Interviewer: The starting design is a 122-residue nanobody against an Imm7 family immunity protein from Longimicrobium sp.

The target sequence: MFEYHAWAMLEPEGGSEAEDALADALNARIAELDDATRESFRVTRLNALMVHASGLRNRTQGAVLSLFEWLARECPQAYGLIYFRGEDLGADGLYRFEVMRIHRGTIQYLEDRYFTDAP

The nanobody sequence: EVQLQASGGGLVQAGGSLRLSCAASGSIDSLLYMAWYRQSPGKERELVAKSIFGATRYADSVKGRFTISNDAAKNTVDLQMNSLKPEDTAVYYCNAIDGFNGPRGGDGGAVWGQGTQVTVSS

The two are predicted to dock like this:
């Protein structure tokens, strides 16, 4: 099993034109995903461009992780979290959350303090 | 499909160094997750080092002595092991997740290589 809950707030410099360009690029990347992965994504533009992806899959979906990595590089103003766990990650059989923060054009480890034992 | 092979193990005296390599048989242009694990006889496999998005984490027992890195030219993920101790004696395994495991949804998930034996004599 692979579980993910990821989101990003996207605030590109350059006003609505820059936001439109980023939204177009983001939607184009999402359209390249397989059907099941694509359906786990949601892009909203109420007062800001935001993206969410949440799902429970049989196997690790690296394309989800790589898309958020691309966002971090493409939009240095973006901030968000990638919260995930996978049974096929690591040989110790631990099914524990990995927490990564999107901040200032990078992705950084955070320590999970909420689900350190099984939920 | 990516296949992994760990190599570089051997016999070394305490205080010595080794460099392990994890070679991929396919393209690893977008490896997101790489890890090294080890297993001593009669013990459970334990994490040694991992890299996710270039951010690294190490087991406390190897911090400051071991370094995980990528070599894009050789298509490998390496583990540099310095200041080796007899307690580091184990079979070392690598695994990886390809970030481009395909929009076509092929067999995703972690890939494991065969292990390489490291023996540190006192």
């Amino acid at each position: 099993m692979f579980e993910y809950h990821a989101w990003a707030m996207l605030e590109p410099e350059g006003g609505s034109e820059a936001e439109d360009a980023l939204a177009d690029a983001l939607n184009a990347r999402i359209a390249e995903l397989d059907d099941a992965t694509r359906e786990s994504f949601r892009v909203t533009r109420l007062n800001a461009l935001m993206v969410h992806a949440s799902g429970l899959r049989n196997r690790t979906q690296g394309a989800v992780l790589s898309l958020f990595e691309w966002l971090a590089r493409e939009c240095p103003q973006a901030y968000g979290l990638i919260y995930f766990r996978g049974e096929d990650l690591g040989a110790d059989g631990l099914y524990r959350f990995e927490v990564m923060r999107i901040h200032r054009g990078t992705i950084q480890y955070l320590e999970d303090r909420y689900f350190t034992d099984a939920p | 499909e990516v296949q992994l092979q760990a190599s570089g193990g051997g016999l070394v005296q305490a205080g010595g160094s080794l460099r392990l390599s994890c070679a991929a048989s396919g393209s690893i242009d977008s490896l997101l997750y790489m890890a090294w694990y080890r297993q001593s006889p009669g013990k459970e496999r334990e994490l040694v080092a991992k890299s996710i998005f270039g951010a690294t984490r190490y087991a406390d027992s190897v911090k400051g002595r071991f370094t995980i890195s990528n070599d894009a030219a050789k298509n490998t993920v390496d583990l540099q092991m310095n200041s080796l101790k007899p307690e580091d004696t184990a079979v070392y395994y690598c695994n990886a997740i390809d970030g481009f495991n395909g929009p076509r949804g092929g067999d995703g998930g972690a890939v494991w290589g065969q292990g390489t034996q490291v023996t540190v004599s006192s």

How does it sit?

Designer: Every structure and binding effect here is computed, and none is measured. Numbering runs sequentially along each chain, with no antibody scheme. In CDR2, I52 and F53 cover a largely hydrophobic target patch including L65, F84, M100 and Y109, while K50 forms a salt bridge with target E98. CDR3 reaches target R59, T60, S66, D88 and L89, and framework residues Y37, R45 and W112 rest against target G90 and A91.

Interviewer: Y33, in CDR1, has no steady target contact. True or false: Y33K makes the nanobody a weaker binder.

Designer: True, it is predicted to be much weaker. No reliable pose emerges, and the starting contacts don't explain why. The ring may support the neighboring loops.

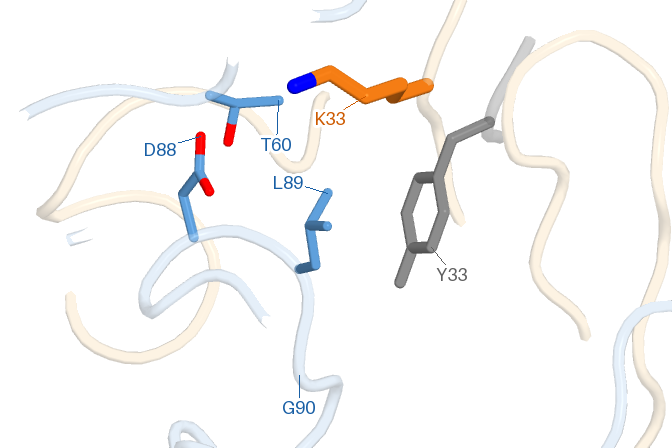
Y33K near target T60, D88, L89 and G90, with the old side chain gray, the new one orange and target residues blue. In every panel, a dashed line is a polar contact in that particular model; the discussion ignores those that don't recur across predictions.

Interviewer: The binder's F53 lies against target L65, E69, I82, M100 and I107. Is F53R an improvement over the baseline, our best design so far?

Designer: No, it's a predicted step backward, with the pose left uncertain. Although target E69 is close, the mostly greasy surroundings probably suit a charged group poorly.

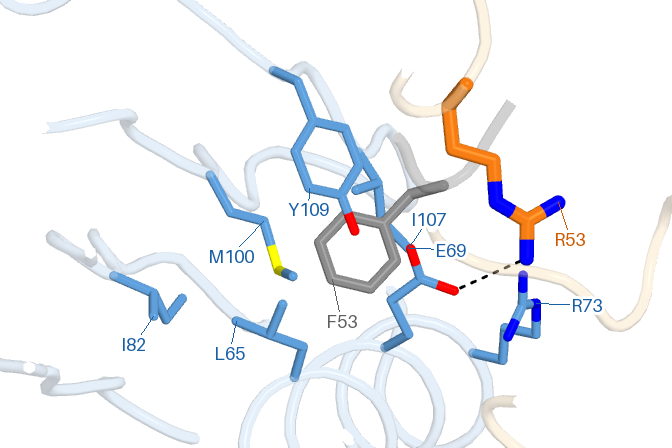
F53R with target L65, E69, I82, M100 and I107.

Interviewer: Next door, I52 touches target F84, M100 and Y109. Does I52M improve binding, or is it a liability?

Designer: Neither; it's predicted to be neutral, so isoleucine stays. Methionine keeps those partners and reaches target L65, while the binder's L32 leaves target S66. It seems a fair hydrophobic substitute.

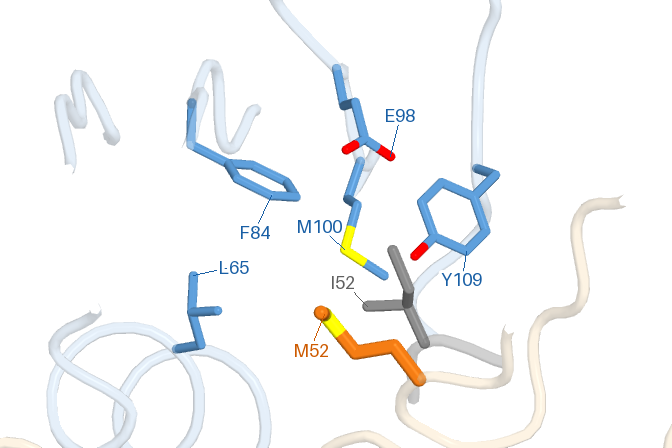
I52M with target L65, F84, M100 and Y109.

Interviewer: G106, in CDR3, makes no consistent contact. Is the G106D design a poorer binder than the baseline?

Designer: Yes, poorer in the prediction, and it has no dependable placement. The loop may need glycine's flexibility here.

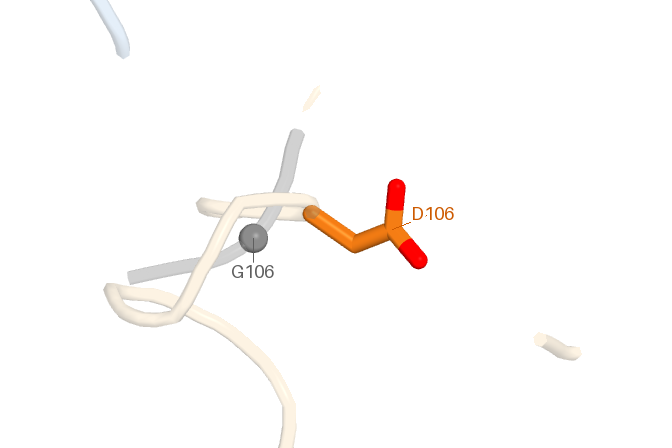
G106D, with no target residue close enough to draw.

Interviewer: The binder's D107 forms a salt bridge with target R59. I need a design at least as good as the baseline. Does D107G clear that bar?

Designer: Yes, it's predicted to match it, though it isn't adopted. Glycine only grazes target Q61 and A63. The binder's Y37 gains a hydrogen bond to the backbone of target G90, and W112 leaves target A91. The salt bridge appears dispensable.

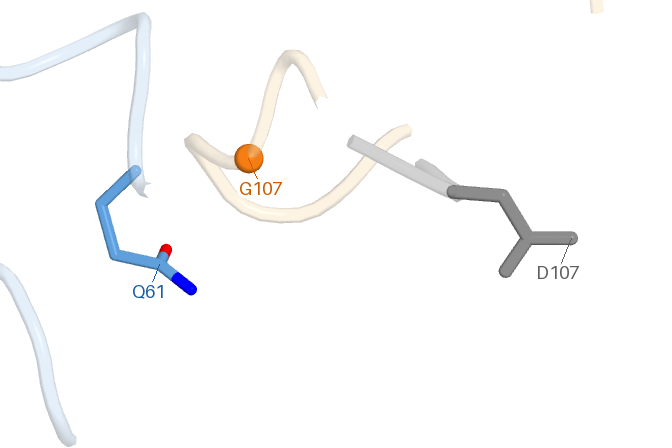
D107G near target Q61, with the old binder laid onto the new pose.

Interviewer: P103, also in CDR3, just brushes target E32. Does P103L reduce binding?

Designer: No, predicted binding holds, and the baseline is unchanged. Leucine skims target A63. The binder's Y33 and F53 pick up target L89 and S66 respectively, while L32, R45 and W112 lose contacts. Those changes may cancel out.

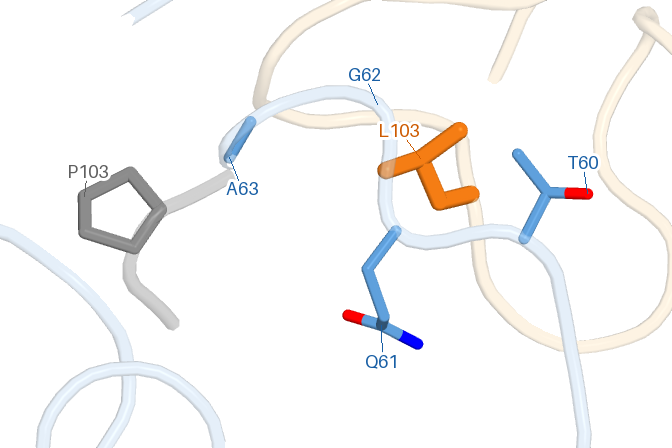
P103L near target T60, Q61, G62 and A63, with the old binder laid onto the new pose.

Interviewer: The binder's K50 pairs with target E98 and leans on Y109. True or false: K50F weakens binding.

Designer: True, the prediction is weaker, with no trustworthy pose. A ring cannot supply the positive charge, which probably leaves the target's acid without a partner.

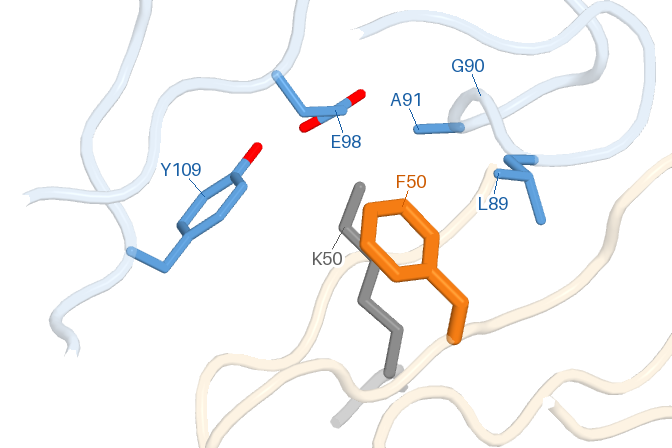
K50F with target L89, E98 and Y109.

Interviewer: Back to P103 and its faint touch on target E32. Is P103F an improvement over the baseline?

Designer: No, it's predicted to be on par, so proline stays. The ring settles against target L33 and A63, while the binder's R45 leaves target A91. Extra bulk here seems tolerated but unrewarded.

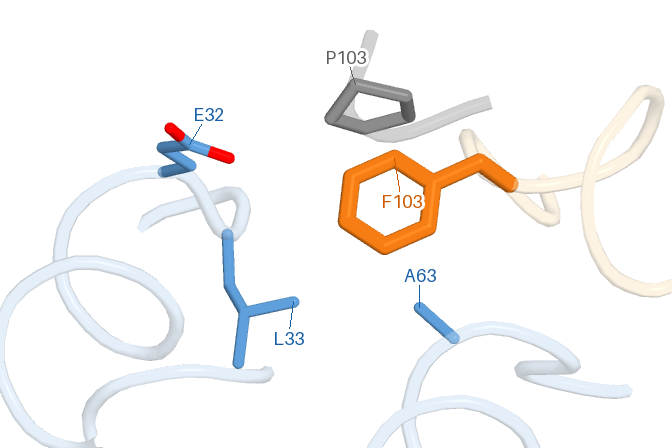
P103F with target E32, L33 and A63, with the old binder laid onto the new pose.

Interviewer: The binder's Y33 still lacks a steady partner. Does Y33N improve binding, or is it a liability?

Designer: It's a severe predicted liability, and the pose is unresolved. Neutral asparagine fails as lysine does, suggesting that losing tyrosine matters more than adding charge.

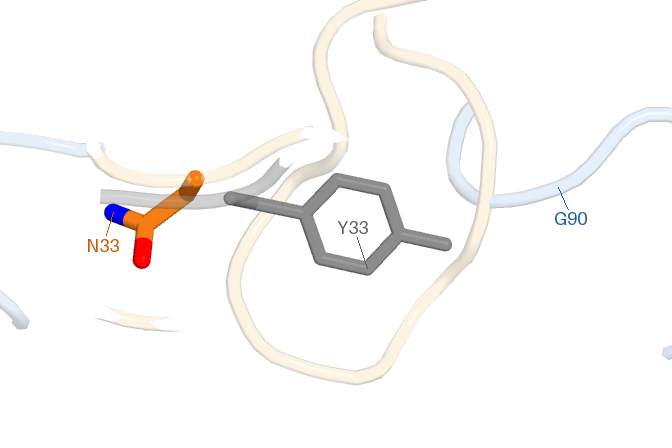
Y33N near target G90, with the variant laid onto the earlier design's pose.

Interviewer: L31, in CDR1, has no lasting target contact either. Is L31N a poorer binder than the baseline?

Designer: No, it's predicted to be better, and becomes the baseline. Asparagine has no steady contact of its own. Elsewhere, Y33 meets target L89, F53 meets target S66, and R104 forms a backbone-to-backbone hydrogen bond with target D34. Meanwhile L32 loses target S66, F53 loses target M100, and I97 loses target L89. The effect looks indirect, perhaps through resettled loops.

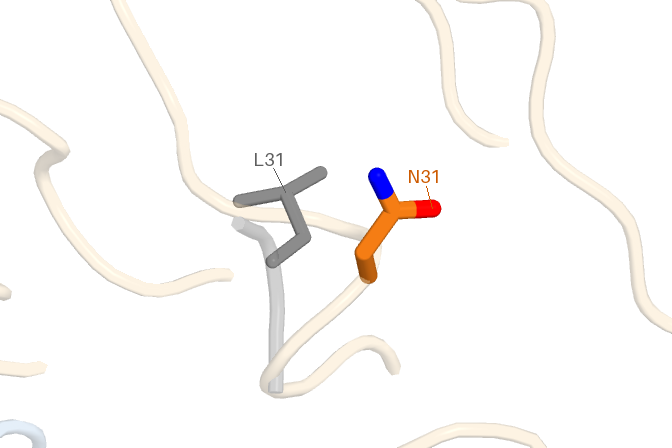
L31N, with no target residue close enough to draw.

Interviewer: So R104 now bonds to the backbone of target D34. Does R104D at least match the baseline?

Designer: No, it's predicted to fall short. Aspartate holds no steady contact, the binder's G106 loses backbone hydrogen bonds to target D34 and Q61, and R45 leaves target A91. An acid near target E32 and D34 may push the loop away.

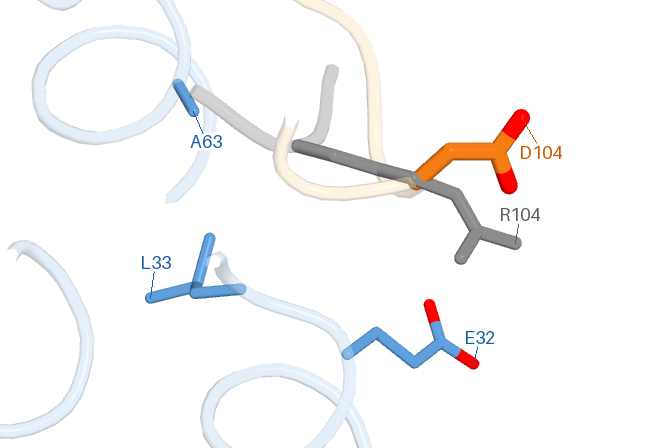
R104D near target E32, L33 and A63.

Interviewer: In the baseline, G106 has those backbone bonds to target D34 and Q61. Does G106K reduce binding?

Designer: Yes, it reduces predicted binding. Lysine only brushes target D34 and R59. The binder's K50 comes off target Y109, and A110 loses a backbone bond to target R59. With both charges faring badly, the turn probably depends on glycine's small size or flexibility.

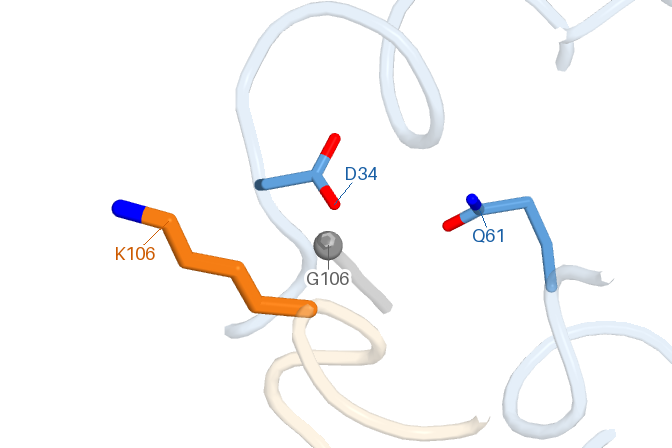
G106K with target D34 and Q61.

Interviewer: The binder's G109 lightly touches target R59, T60 and D88. True or false: G109N makes a weaker binder.

Designer: True, it's modelled as weaker, and the pose shifts. Asparagine grazes only target R59. The binder's Y37 and K50 bond to the backbones of target G90 and L89, and L47 meets target A91. But Y37 and R45 lose packing, and R104 loses its bond to target D34. There is probably too little room for a side chain.

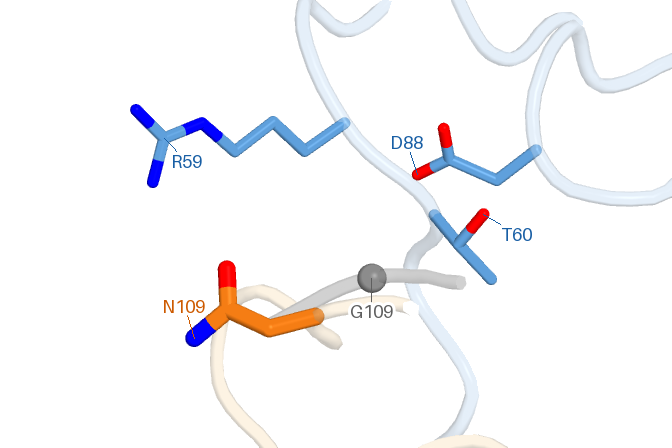
G109N with target R59, T60 and D88.

Interviewer: The binder's F53 now rests on target L65, S66 and E69. Is F53R an improvement over this baseline?

Designer: No, it's a large predicted step backward, again without a credible pose. Arginine seems unable to replace the ring's hydrophobic packing in either background.

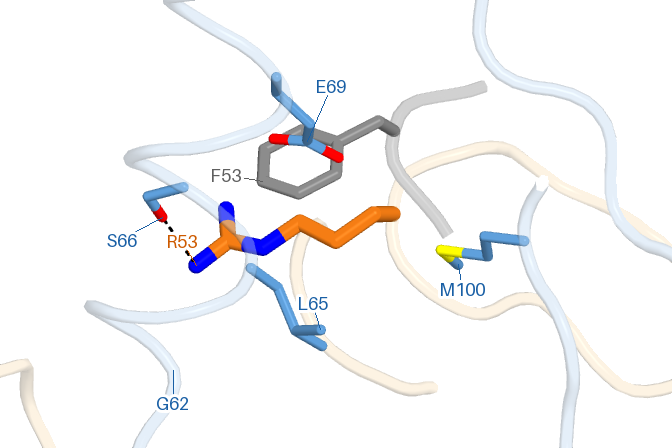
F53R with target L65, S66, E69 and M100.

Interviewer: The binder's I52 currently touches target M100 and Y109. Does I52F improve binding, or is it a liability?

Designer: It improves predicted binding and joins L31N in the baseline. Phenylalanine keeps both partners and adds target L65, F84 and L89. A broad, rigid ring likely fills this hydrophobic hollow better than isoleucine or flexible methionine.

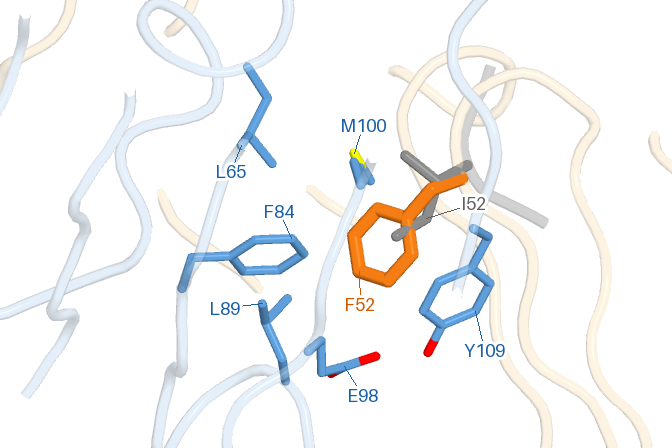
I52F with target L65, F84, L89, M100 and Y109.

Interviewer: Beside it, F53 now contacts target L65, S66, E69, M100 and I107. Is F53W a poorer binder than the baseline?

Designer: Yes, far poorer by prediction. Tryptophan keeps those partners except S66, and the binder's L32 gains target L65 while F52 loses it. The larger ring may crowd its neighbor, though such modest changes don't fully explain the drop.

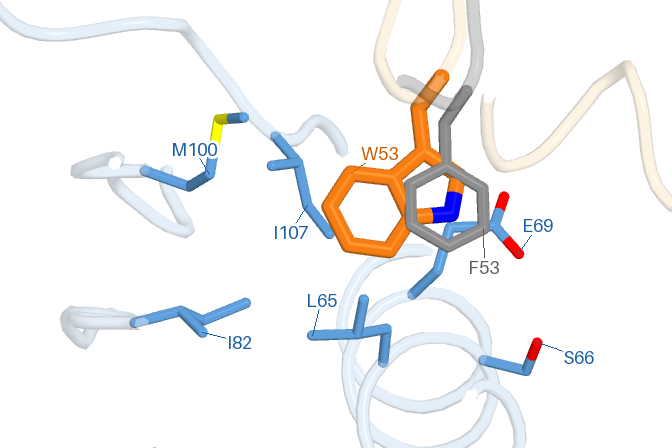
F53W with target L65, S66, E69, M100 and I107.

Interviewer: The binder's P103 now skims target L33 and A63. Does P103V keep up with the baseline?

Designer: Yes, it's predicted to surpass it, and is carried forward. Valine touches the same residues just as lightly. However, the binder's N101 gains hydrogen bonds to the backbones of target G62 and A63, and G102's backbone bonds to target S66. Valine may favor a useful loop shape. Leucine and phenylalanine are neutral on the starting design, so simply removing proline may not suffice, though the backgrounds differ.

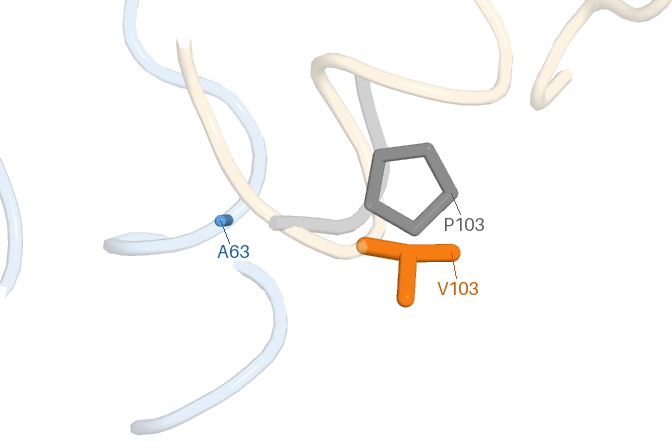
P103V near target A63.

Interviewer: The binder's Y33 now lies against target L89 and hydrogen-bonds to its backbone. Does Y33D reduce binding?

Designer: Yes, the predicted reduction is large, and no convincing pose remains. Aspartate lacks the ring's reach and packing surface. With lysine and asparagine also failing, tyrosine itself seems important.

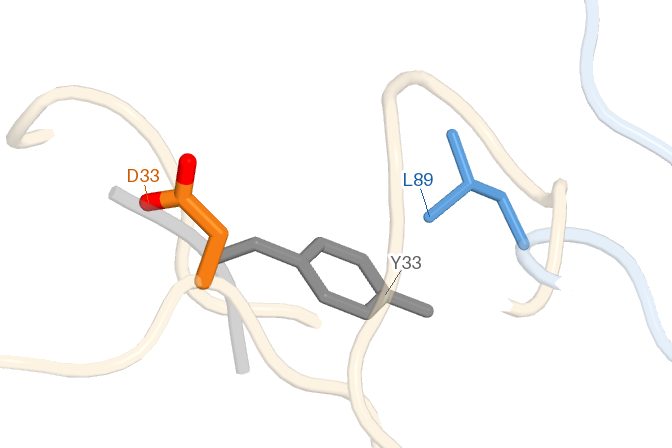
Y33D near target L89, with the variant laid onto the earlier design's pose.

Interviewer: Which design comes out best overall?

Designer: The one carrying L31N, I52F and P103V. It is predicted to bind far better than the start, with a confidently modelled interface.

Its sequence: EVQLQASGGGLVQAGGSLRLSCAASGSIDSNLYMAWYRQSPGKERELVAKSFFGATRYADSVKGRFTISNDAAKNTVDLQMNSLKPEDTAVYYCNAIDGFNGVRGGDGGAVWGQGTQVTVSS

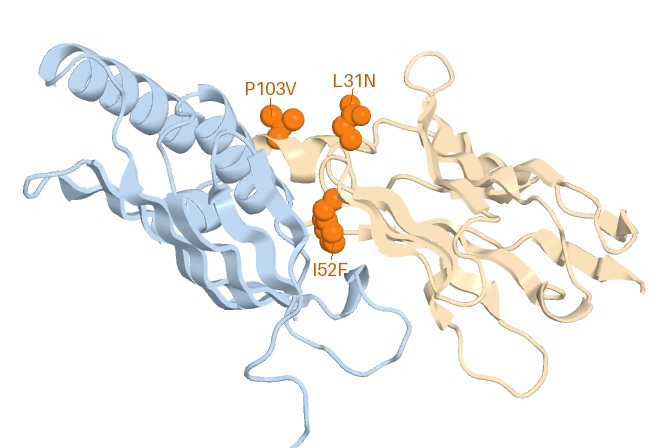
The whole final complex, target pale blue and binder pale orange, with side chains that differ from the start as orange spheres.

Interviewer: What does this target want from a binder?

Designer: The predictions favor phenylalanines at binder positions 52 and 53, covering the hydrophobic patch of target L65, F84, M100, I107 and Y109. They also favor tyrosine at 33 against target L89, lysine at 50 opposite target E98, and asparagine at 31, apparently indirectly.

CDR3 grips largely through backbone hydrogen bonds, with target D34, R59 to A63, S66 and D88. It fares best with valine at 103, arginine at 104 and glycines at 106 and 109, while the acid at 107 looks optional.

The predictions argue against lysine, asparagine or aspartate at 33, losing the charge at 50, arginine or tryptophan at 53, an acid at 104, and side chains at 106 or 109.